A nanobody against a core-binding domain from Streptomyces rapamycinicus

The binder covered a largely hydrophobic helical face near the N terminus of its target, a core-binding domain-containing protein, and reached the start of a second helix. Structures and outcomes alike were computed rather than measured.

Target: MGPGLALSVFVTALSEKWPVLERHERAAEWLQIGLDLGRAPRTIDAYARGLSEFLLACERDGIDPEGANRSHVASFVGELRTQLPLPVR

Starting nanobody: QVQLVESGGGLVQAGGSLRLSCAASGRTSSILAMGWFRQAPGKERESVAAIVWSSGIAHYADSVKGRFTISRDNSKNTVYLQMNSLKPEDTAVYYCAAGDKNSDSIENFFPYWGQGTQVTVSS

The predicted pose of the binder on its target:
């Protein structure tokens, strides 16, 4: 059995656990890249939790997470090419 | 530990219907999804359908879309596969599987498996 159906089901379940990710497309894309690169589902779930907590805080405080993180994101992109953690602020 | 018990397999004529059931017991709180897989003799095991446990959103292999329906009953920890318009190529051992939210890989996302139930579709 290939991983395609398992991946689809996991992605659907992840979006239900962490609904804020549906409102932040780039964050969801970062997590999807990690899955496509073979990171463990439990690792992606843990990152999704931390990222969601960060994004909810940004929404509460009226902060654009992409704007506020632009310099940090550029630095972080270099790290992502070797692994998939998104920093939690 | 999750135990899965399938039922409902058997012999049916082409064009007929069968309904498979799979009851989950044990430590079911970690189950994120349940699904059905099948393996015909001499072929690789393939995915058939899966359902997200919390929402009931279903996913299907292209070969069964429109003919098979997966559903769940959370109160009984049971998943069902309604198989309609059966064809001889659907003949296989059908396995129930459960996906664990703590999985270490997508390839092993479904660590829990039933013993299988034979479905035979005669022409």
């Amino acid at each position: 059995m290939g991983p395609g159906l398992a991946l689809s089901v996991f992605v659907t379940a992840l979006s239900e656990k962490w609904p804020v990710l549906e409102r932040h497309e780039r964050a969801a894309e970062w997590l999807q890249i990690g899955l496509d690169l073979g990171r463990a589902p439990r690792t992606i779930d843990a990152y999704a939790r931390g990222l969601s907590e960060f994004l909810l805080a940004c929404e509460r405080d009226g902060i654009d997470p992409e704007g506020a993180n632009r310099s940090h994101v550029a630095s972080f992109v270099g790290e992502l090419r070797t692994q998939l953690p998104l920093p939690v602020r | 530990q999750v135990q899965l018990v399938e039922s409902g397999g058997g012999l049916v004529q082409a064009g007929g219907s069968l309904r498979l059931s799979c009851a989950a017991s044990g430590r079911t709180s970690s189950i994120l999804a349940m699904g059905w897989f099948r393996q015909a003799p001499g072929k690789e095991r393939e995915s058939v359908a899966a359902i997200v446990w919390s929402s009931g959103i279903a996913h299907y292999a292209d070969s069964v879309k429109g003919r098979f329906t997966i559903s769940r009953d959370n109160s009984k920890n049971t998943v069902y596969l309604q198989m309609n318009s059966l064809k001889p190529e659907d003949t296989a051992v059908y396995y129930c599987a459960a996906g664990d939210k703590n999985s270490d890989s997508i390839e092993n996302f479904f660590p829990y498996w039933g013993q299988g139930t034979q479905v035979t579709v005669s022409s």

Residues were numbered sequentially along each chain, without an antibody scheme. Each round altered the nanobody and was compared with the parent sequence, the best design up to then.

The first round put tryptophan in place of Val52, which lay against target Thr12 and Ala13, and leucine in place of Asp104, salt-bridged to target Arg42. Isoleucine replaced Ser105, which grazed target Ala40 and Pro41, and tryptophan replaced Phe110, which rested on target Ala6. In silico, this looked like a large downgrade. No reliable pose emerged; crowding and the lost charge were both possible causes.

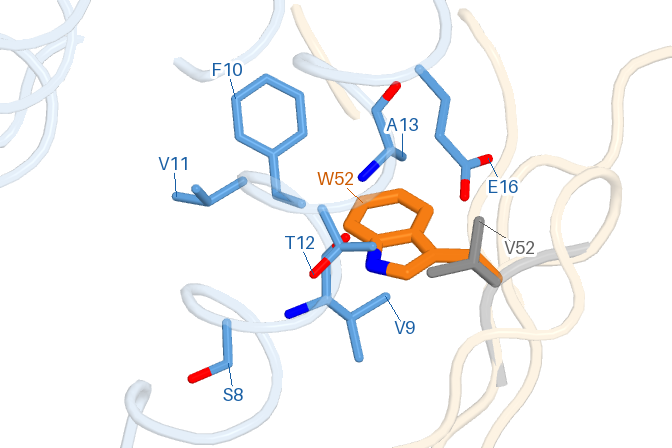
Tryptophan in place of Val52, overlaid on the parent pose near target Thr12 and Ala13, with the old side chain gray, the new orange and target residues blue. Dashes in these pictures mark polar contacts in a single prediction; the text follows the consensus of the predictions, so the two can differ.

Next came lysine in place of Leu32, which packed against target Phe10. It hurt predicted binding badly and left the pose uncertain. A charged side chain was probably a poor partner for that aromatic ring.

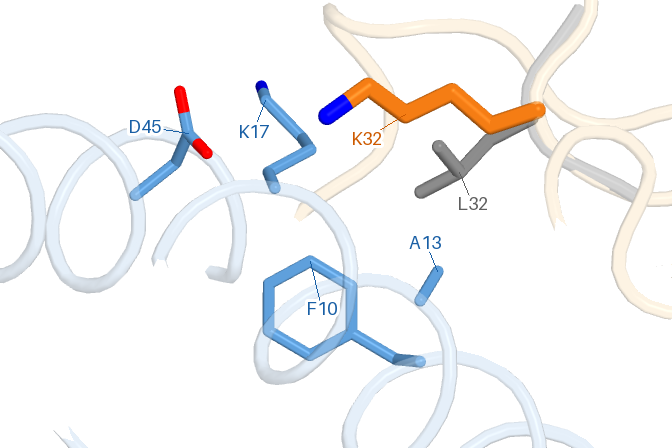
Lysine in place of Leu32, overlaid on the parent pose near target Phe10, Lys17 and Asp45.

In CDR3, proline replaced Lys101, which brushed target Arg42, and valine replaced Ser103, which skimmed target Ala40 to Arg42. The variant was expected to bind on par with the parent and was not kept. Both new residues formed backbone hydrogen bonds with Arg42, and valine met Pro41, but contacts lost at target Phe10 and Leu5 may have offset this.

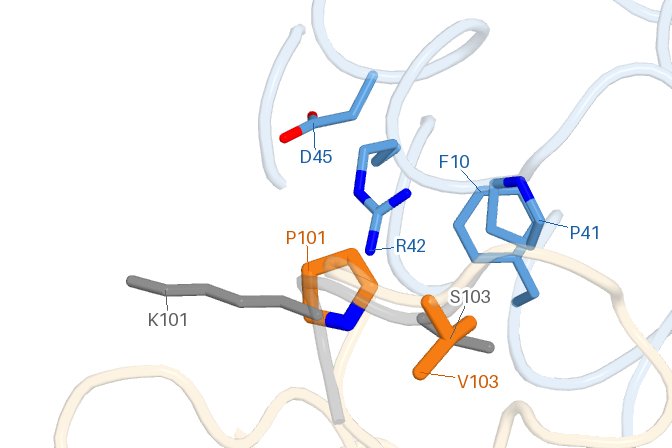
Proline and valine in place of Lys101 and Ser103, with target Pro41 and Arg42.

Serine then replaced Asn102, at the edge of target Arg42, and tyrosine replaced Arg42's partner Asp104. With these introduced, predicted affinity fell steeply. The complex could not be modelled confidently, plausibly because the salt bridge was gone.

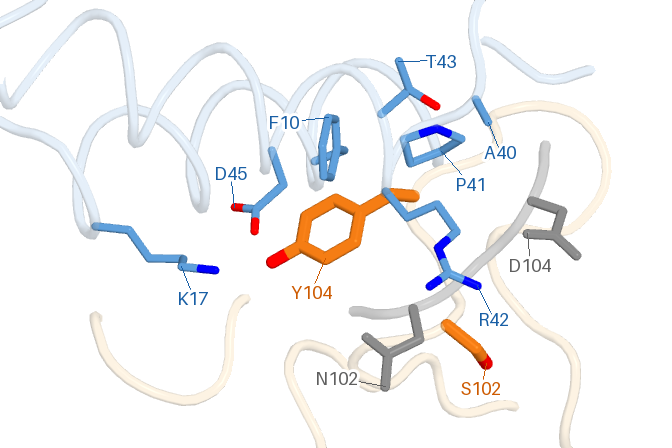
Serine and tyrosine in place of Asn102 and Asp104, overlaid on the parent pose near target Arg42.

The fifth round concerned leucine in place of His59 and asparagine in place of Phe109. The histidine touched target Leu5, Ser8 and Val9 and hydrogen-bonded to Thr12, while the phenylalanine covered target Ala6 and Phe10. Modelled binding worsened greatly, with no dependable pose. Losing either the hydrogen bond or the aromatic cover could have been responsible.

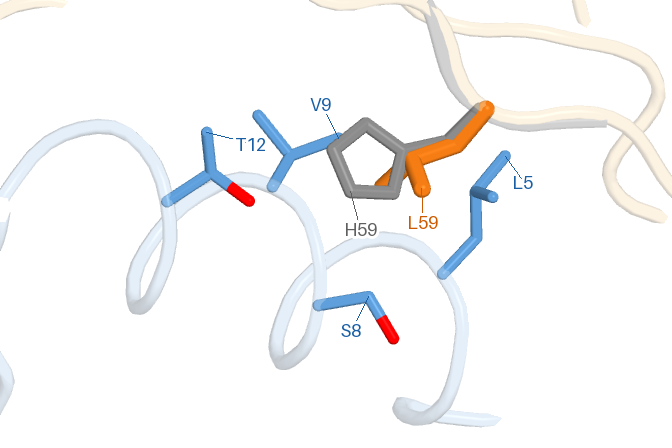
Leucine in place of His59, overlaid on the parent pose near target Leu5, Ser8, Val9 and Thr12.

Aspartate was tried in place of Ser54, which hydrogen-bonded to target Glu16, with isoleucine in place of Asn102, beside target Arg42. The pair was classed as reducing predicted affinity. Without a trustworthy pose, neither swap could be singled out.

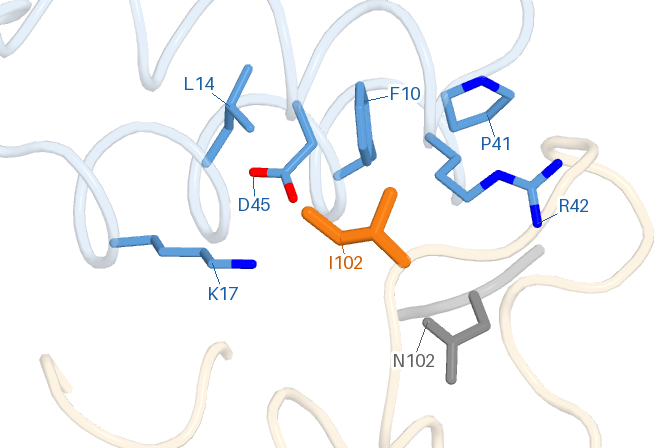
Isoleucine in place of Asn102, with target Phe10, Arg42 and Asp45.

Valine in place of Ser103, near target Pro41, was next paired with alanine in place of Pro111, which had no stable target contact. Checked in silico, the pair looked like a downgrade. The pose was uncertain, and contacts offered no explanation.

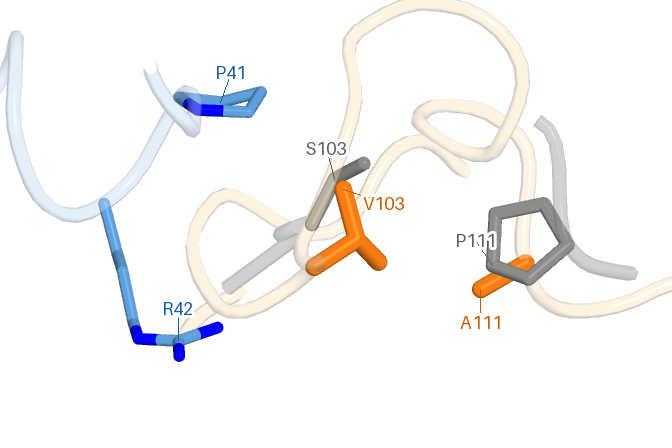
Valine and alanine in place of Ser103 and Pro111, with target Pro41 and Arg42.

The eighth round turned to aspartate, serine, arginine and proline in place of Asn102, Asp104, Ser105 and Ile106, respectively. The first three faced target Ala40 to Arg42, and Ile106 nestled among target Pro3, Ala6, Leu7, Phe10 and Pro41. Predicted binding suffered severely, and no pose was credible. Removing both a salt bridge and a hydrophobic anchor was probably too disruptive.

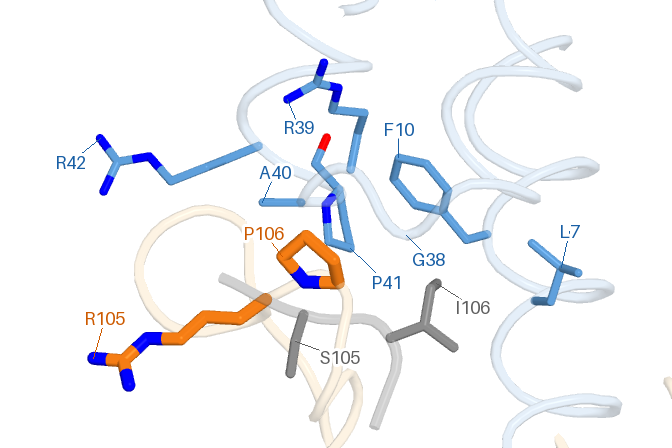
Arginine and proline in place of Ser105 and Ile106, overlaid on the parent pose near target Phe10 and Pro41.

Aspartate alone then replaced Ser105, which only grazed target Ala40 and Pro41. This variant was expected to bind far more weakly and had no settled pose. So slight a contact hardly explained the loss, though the loop may have needed a small neutral residue there.

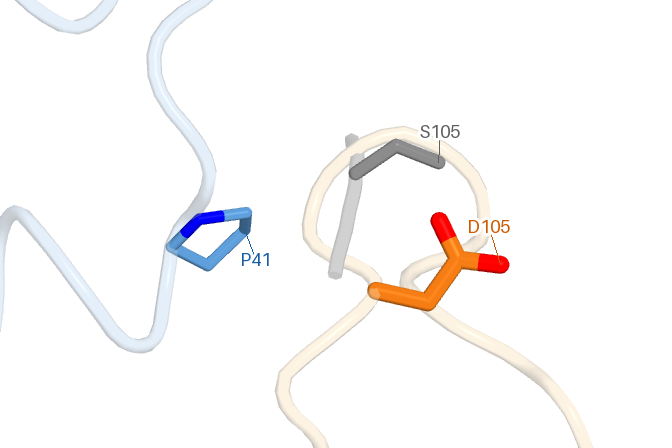
Aspartate in place of Ser105, overlaid on the parent pose near target Pro41.

The tenth round combined threonine in place of Ile57, which rested on target Thr12, and glutamine in place of the non-contacting Asn108, with proline and valine again replacing Lys101 and Ser103 beside target Arg42. With these introduced, predicted affinity rose, and all four entered the parent sequence. Thr57 kept the Thr12 contact and hydrogen-bonded to target Glu16. Pro101 and Val103 bonded to the Arg42 backbone and touched target Asp45 and Pro41, respectively, while Gln108 made no steady contact. Since the proline and valine had been neutral as a pair, the threonine hydroxyl was a plausible contributor, though never tested alone.

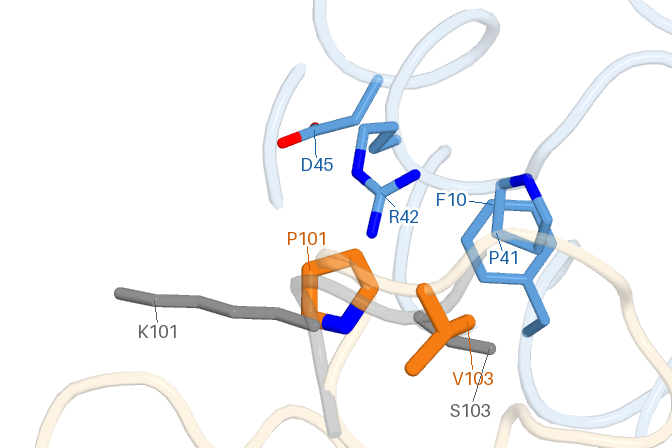
Proline and valine in place of Lys101 and Ser103, with target Pro41, Arg42 and Asp45.

The following swap was tyrosine in place of Val103, which sat on target Pro41 and bonded to the Arg42 backbone. Modelled binding worsened sharply, and the pose became unreliable. The ring was probably too bulky where serine and valine had fitted.

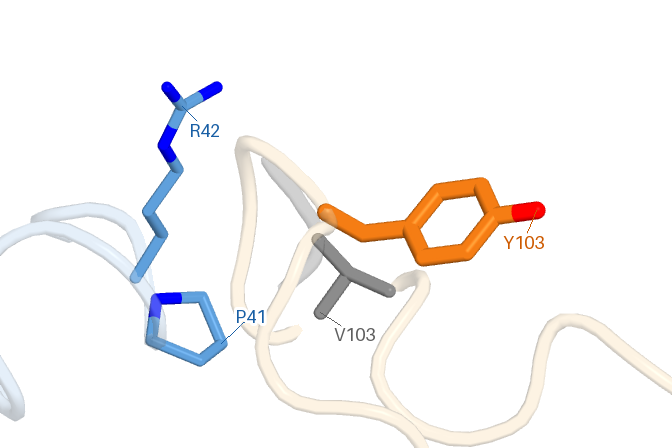
Tyrosine in place of Val103, with target Pro41 and Arg42.

Isoleucine replaced Leu32, then against target Phe10 and Ala13, and glycine replaced His59, which touched target Val9 and hydrogen-bonded to Ser8 and Thr12. The prediction classed this as affinity-reducing. Ile32 retained only Ala13, Gly59 merely skimmed target Leu5, and other contacts with Val9 vanished, suggesting a looser grip on the helix.

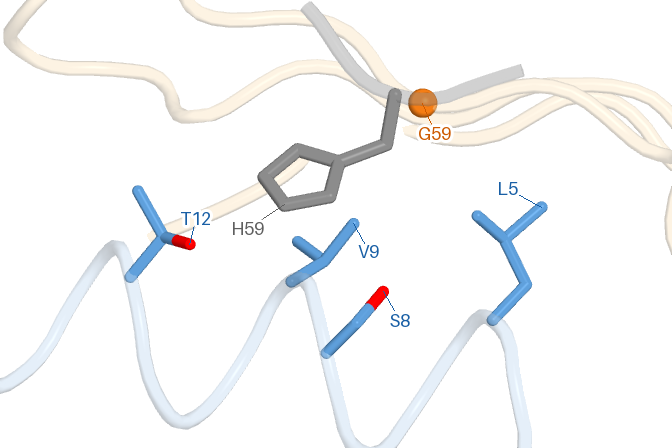
Glycine in place of His59, with target Leu5, Ser8, Val9 and Thr12.

Tyrosine was then tried in place of the same Leu32, with alanine in place of the non-contacting Pro111. In silico this looked like an upgrade, and both swaps were carried forward. Tyr32 kept target Phe10 and Ala13 and added hydrogen bonds to Lys17 and Asp45, while Ala111 stayed clear of the target. A ring tipped with a hydroxyl apparently suited this boundary between hydrophobic and charged surface, although it was not tested separately.

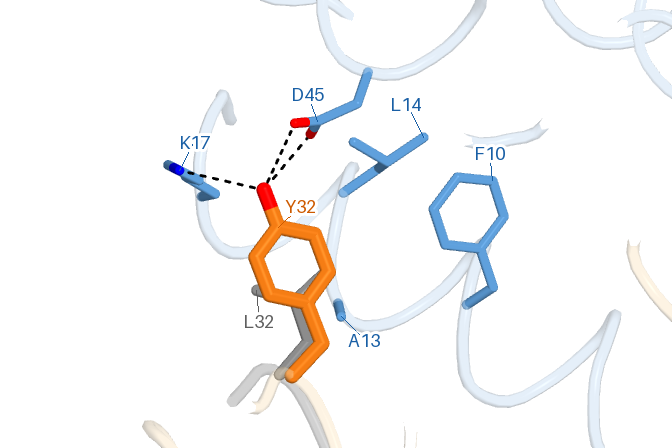
Tyrosine in place of Leu32, with target Phe10, Ala13, Lys17 and Asp45.

The fourteenth round brought arginine in place of both Ser55, bonded to target Glu16, and Pro101, against target Arg42 and Asp45. Tryptophan replaced both Ser105, near target Pro41, and Phe109, on target Ala6, Val9 and Phe10. These swaps greatly harmed predicted binding and gave no convincing pose. Four larger side chains may have overfilled the interface.

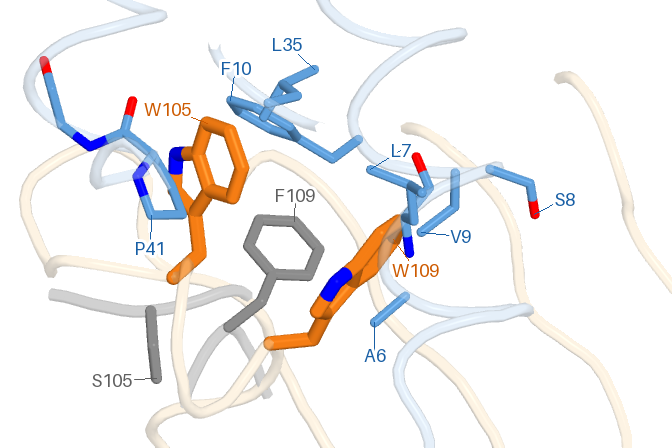
Tryptophans in place of Ser105 and Phe109, overlaid on the parent pose near target Ala6, Phe10 and Pro41.

Glutamate next replaced Ser54, which by then had no steady target contact. The variant was expected to bind more strongly and became the parent sequence. Glu54 made no lasting contact either, and binder Phe109 lost target Val9, so the contacts did not explain the gain.

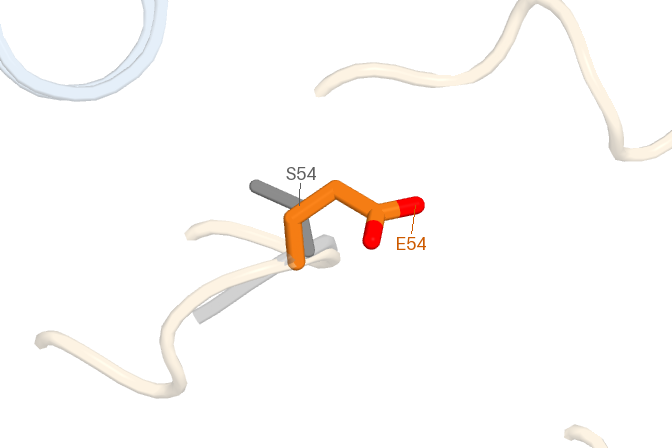
Glutamate in place of Ser54, with no target residue near enough to draw.

Leucine replaced Ile51, which brushed target Val9, and tyrosine replaced Thr57, which touched target Thr12 and bonded to Glu16. With this pair introduced, predicted affinity fell. Leu51 still brushed Val9 and Tyr57 still met Thr12, but the Glu16 bond disappeared, as did that from binder His59 to target Ser8. The short threonine probably positioned its hydroxyl better.

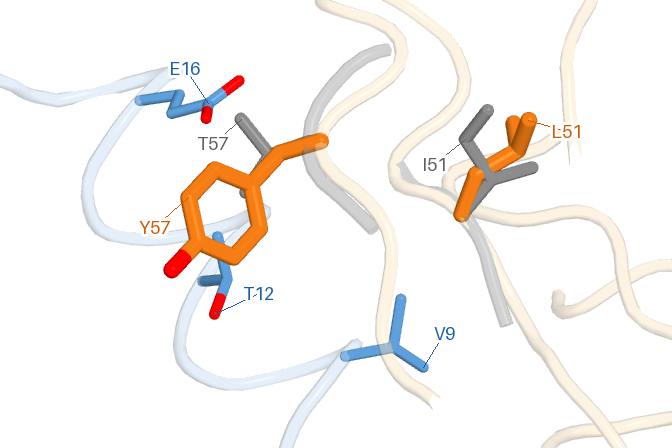
Leucine and tyrosine in place of Ile51 and Thr57, with target Val9, Thr12 and Glu16.

Another single swap put glutamine in place of Asp104, the salt-bridge partner of target Arg42. Modelled binding worsened. Gln104 only grazed target Ala40 and Pro41, and binder Asn102 lost its hydrogen bonds to Arg42, suggesting that the negative charge helped hold this stretch of CDR3 in place.

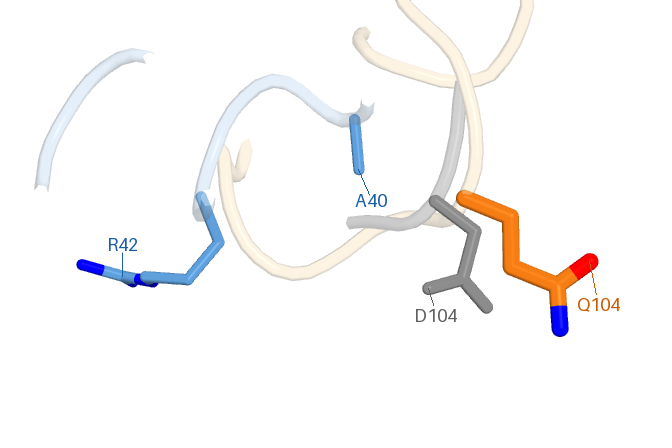
Glutamine in place of Asp104, with target Ala40 and Arg42.

The best design, from the fifteenth round, carried Tyr32, Glu54, Thr57, Pro101, Val103, Gln108 and Ala111. It was predicted to bind far better than the starting nanobody, with moderate confidence in its interface.

Final nanobody: QVQLVESGGGLVQAGGSLRLSCAASGRTSSIYAMGWFRQAPGKERESVAAIVWESGTAHYADSVKGRFTISRDNSKNTVYLQMNSLKPEDTAVYYCAAGDPNVDSIEQFFAYWGQGTQVTVSS

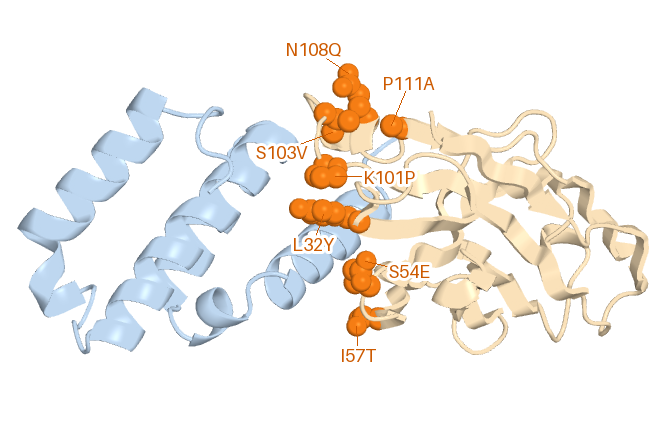
The final complex, with the target pale blue, the binder pale orange and side chains that differ from the start as orange spheres.

Overall, the predictions favored hydrophobic cover over target Ala6, Val9 and Phe10, supplied largely by binder Ile106, Phe109 and Phe110, with polar partners around it. These were Tyr32 reaching target Lys17 and Asp45, His59 at target Ser8 and Thr12, and the small hydroxyl residues Ser55 and Thr57 at target Glu16. Target Arg42 was best met by the acidic Asp104, by Asn102 and by backbone bonds from the compact Pro101 and Val103. The predictions disfavored lysine at binder position 32, tyrosine at 103, aspartate at 105, loss of the charge at 104, and combinations that removed His59 or introduced several bulky residues at once.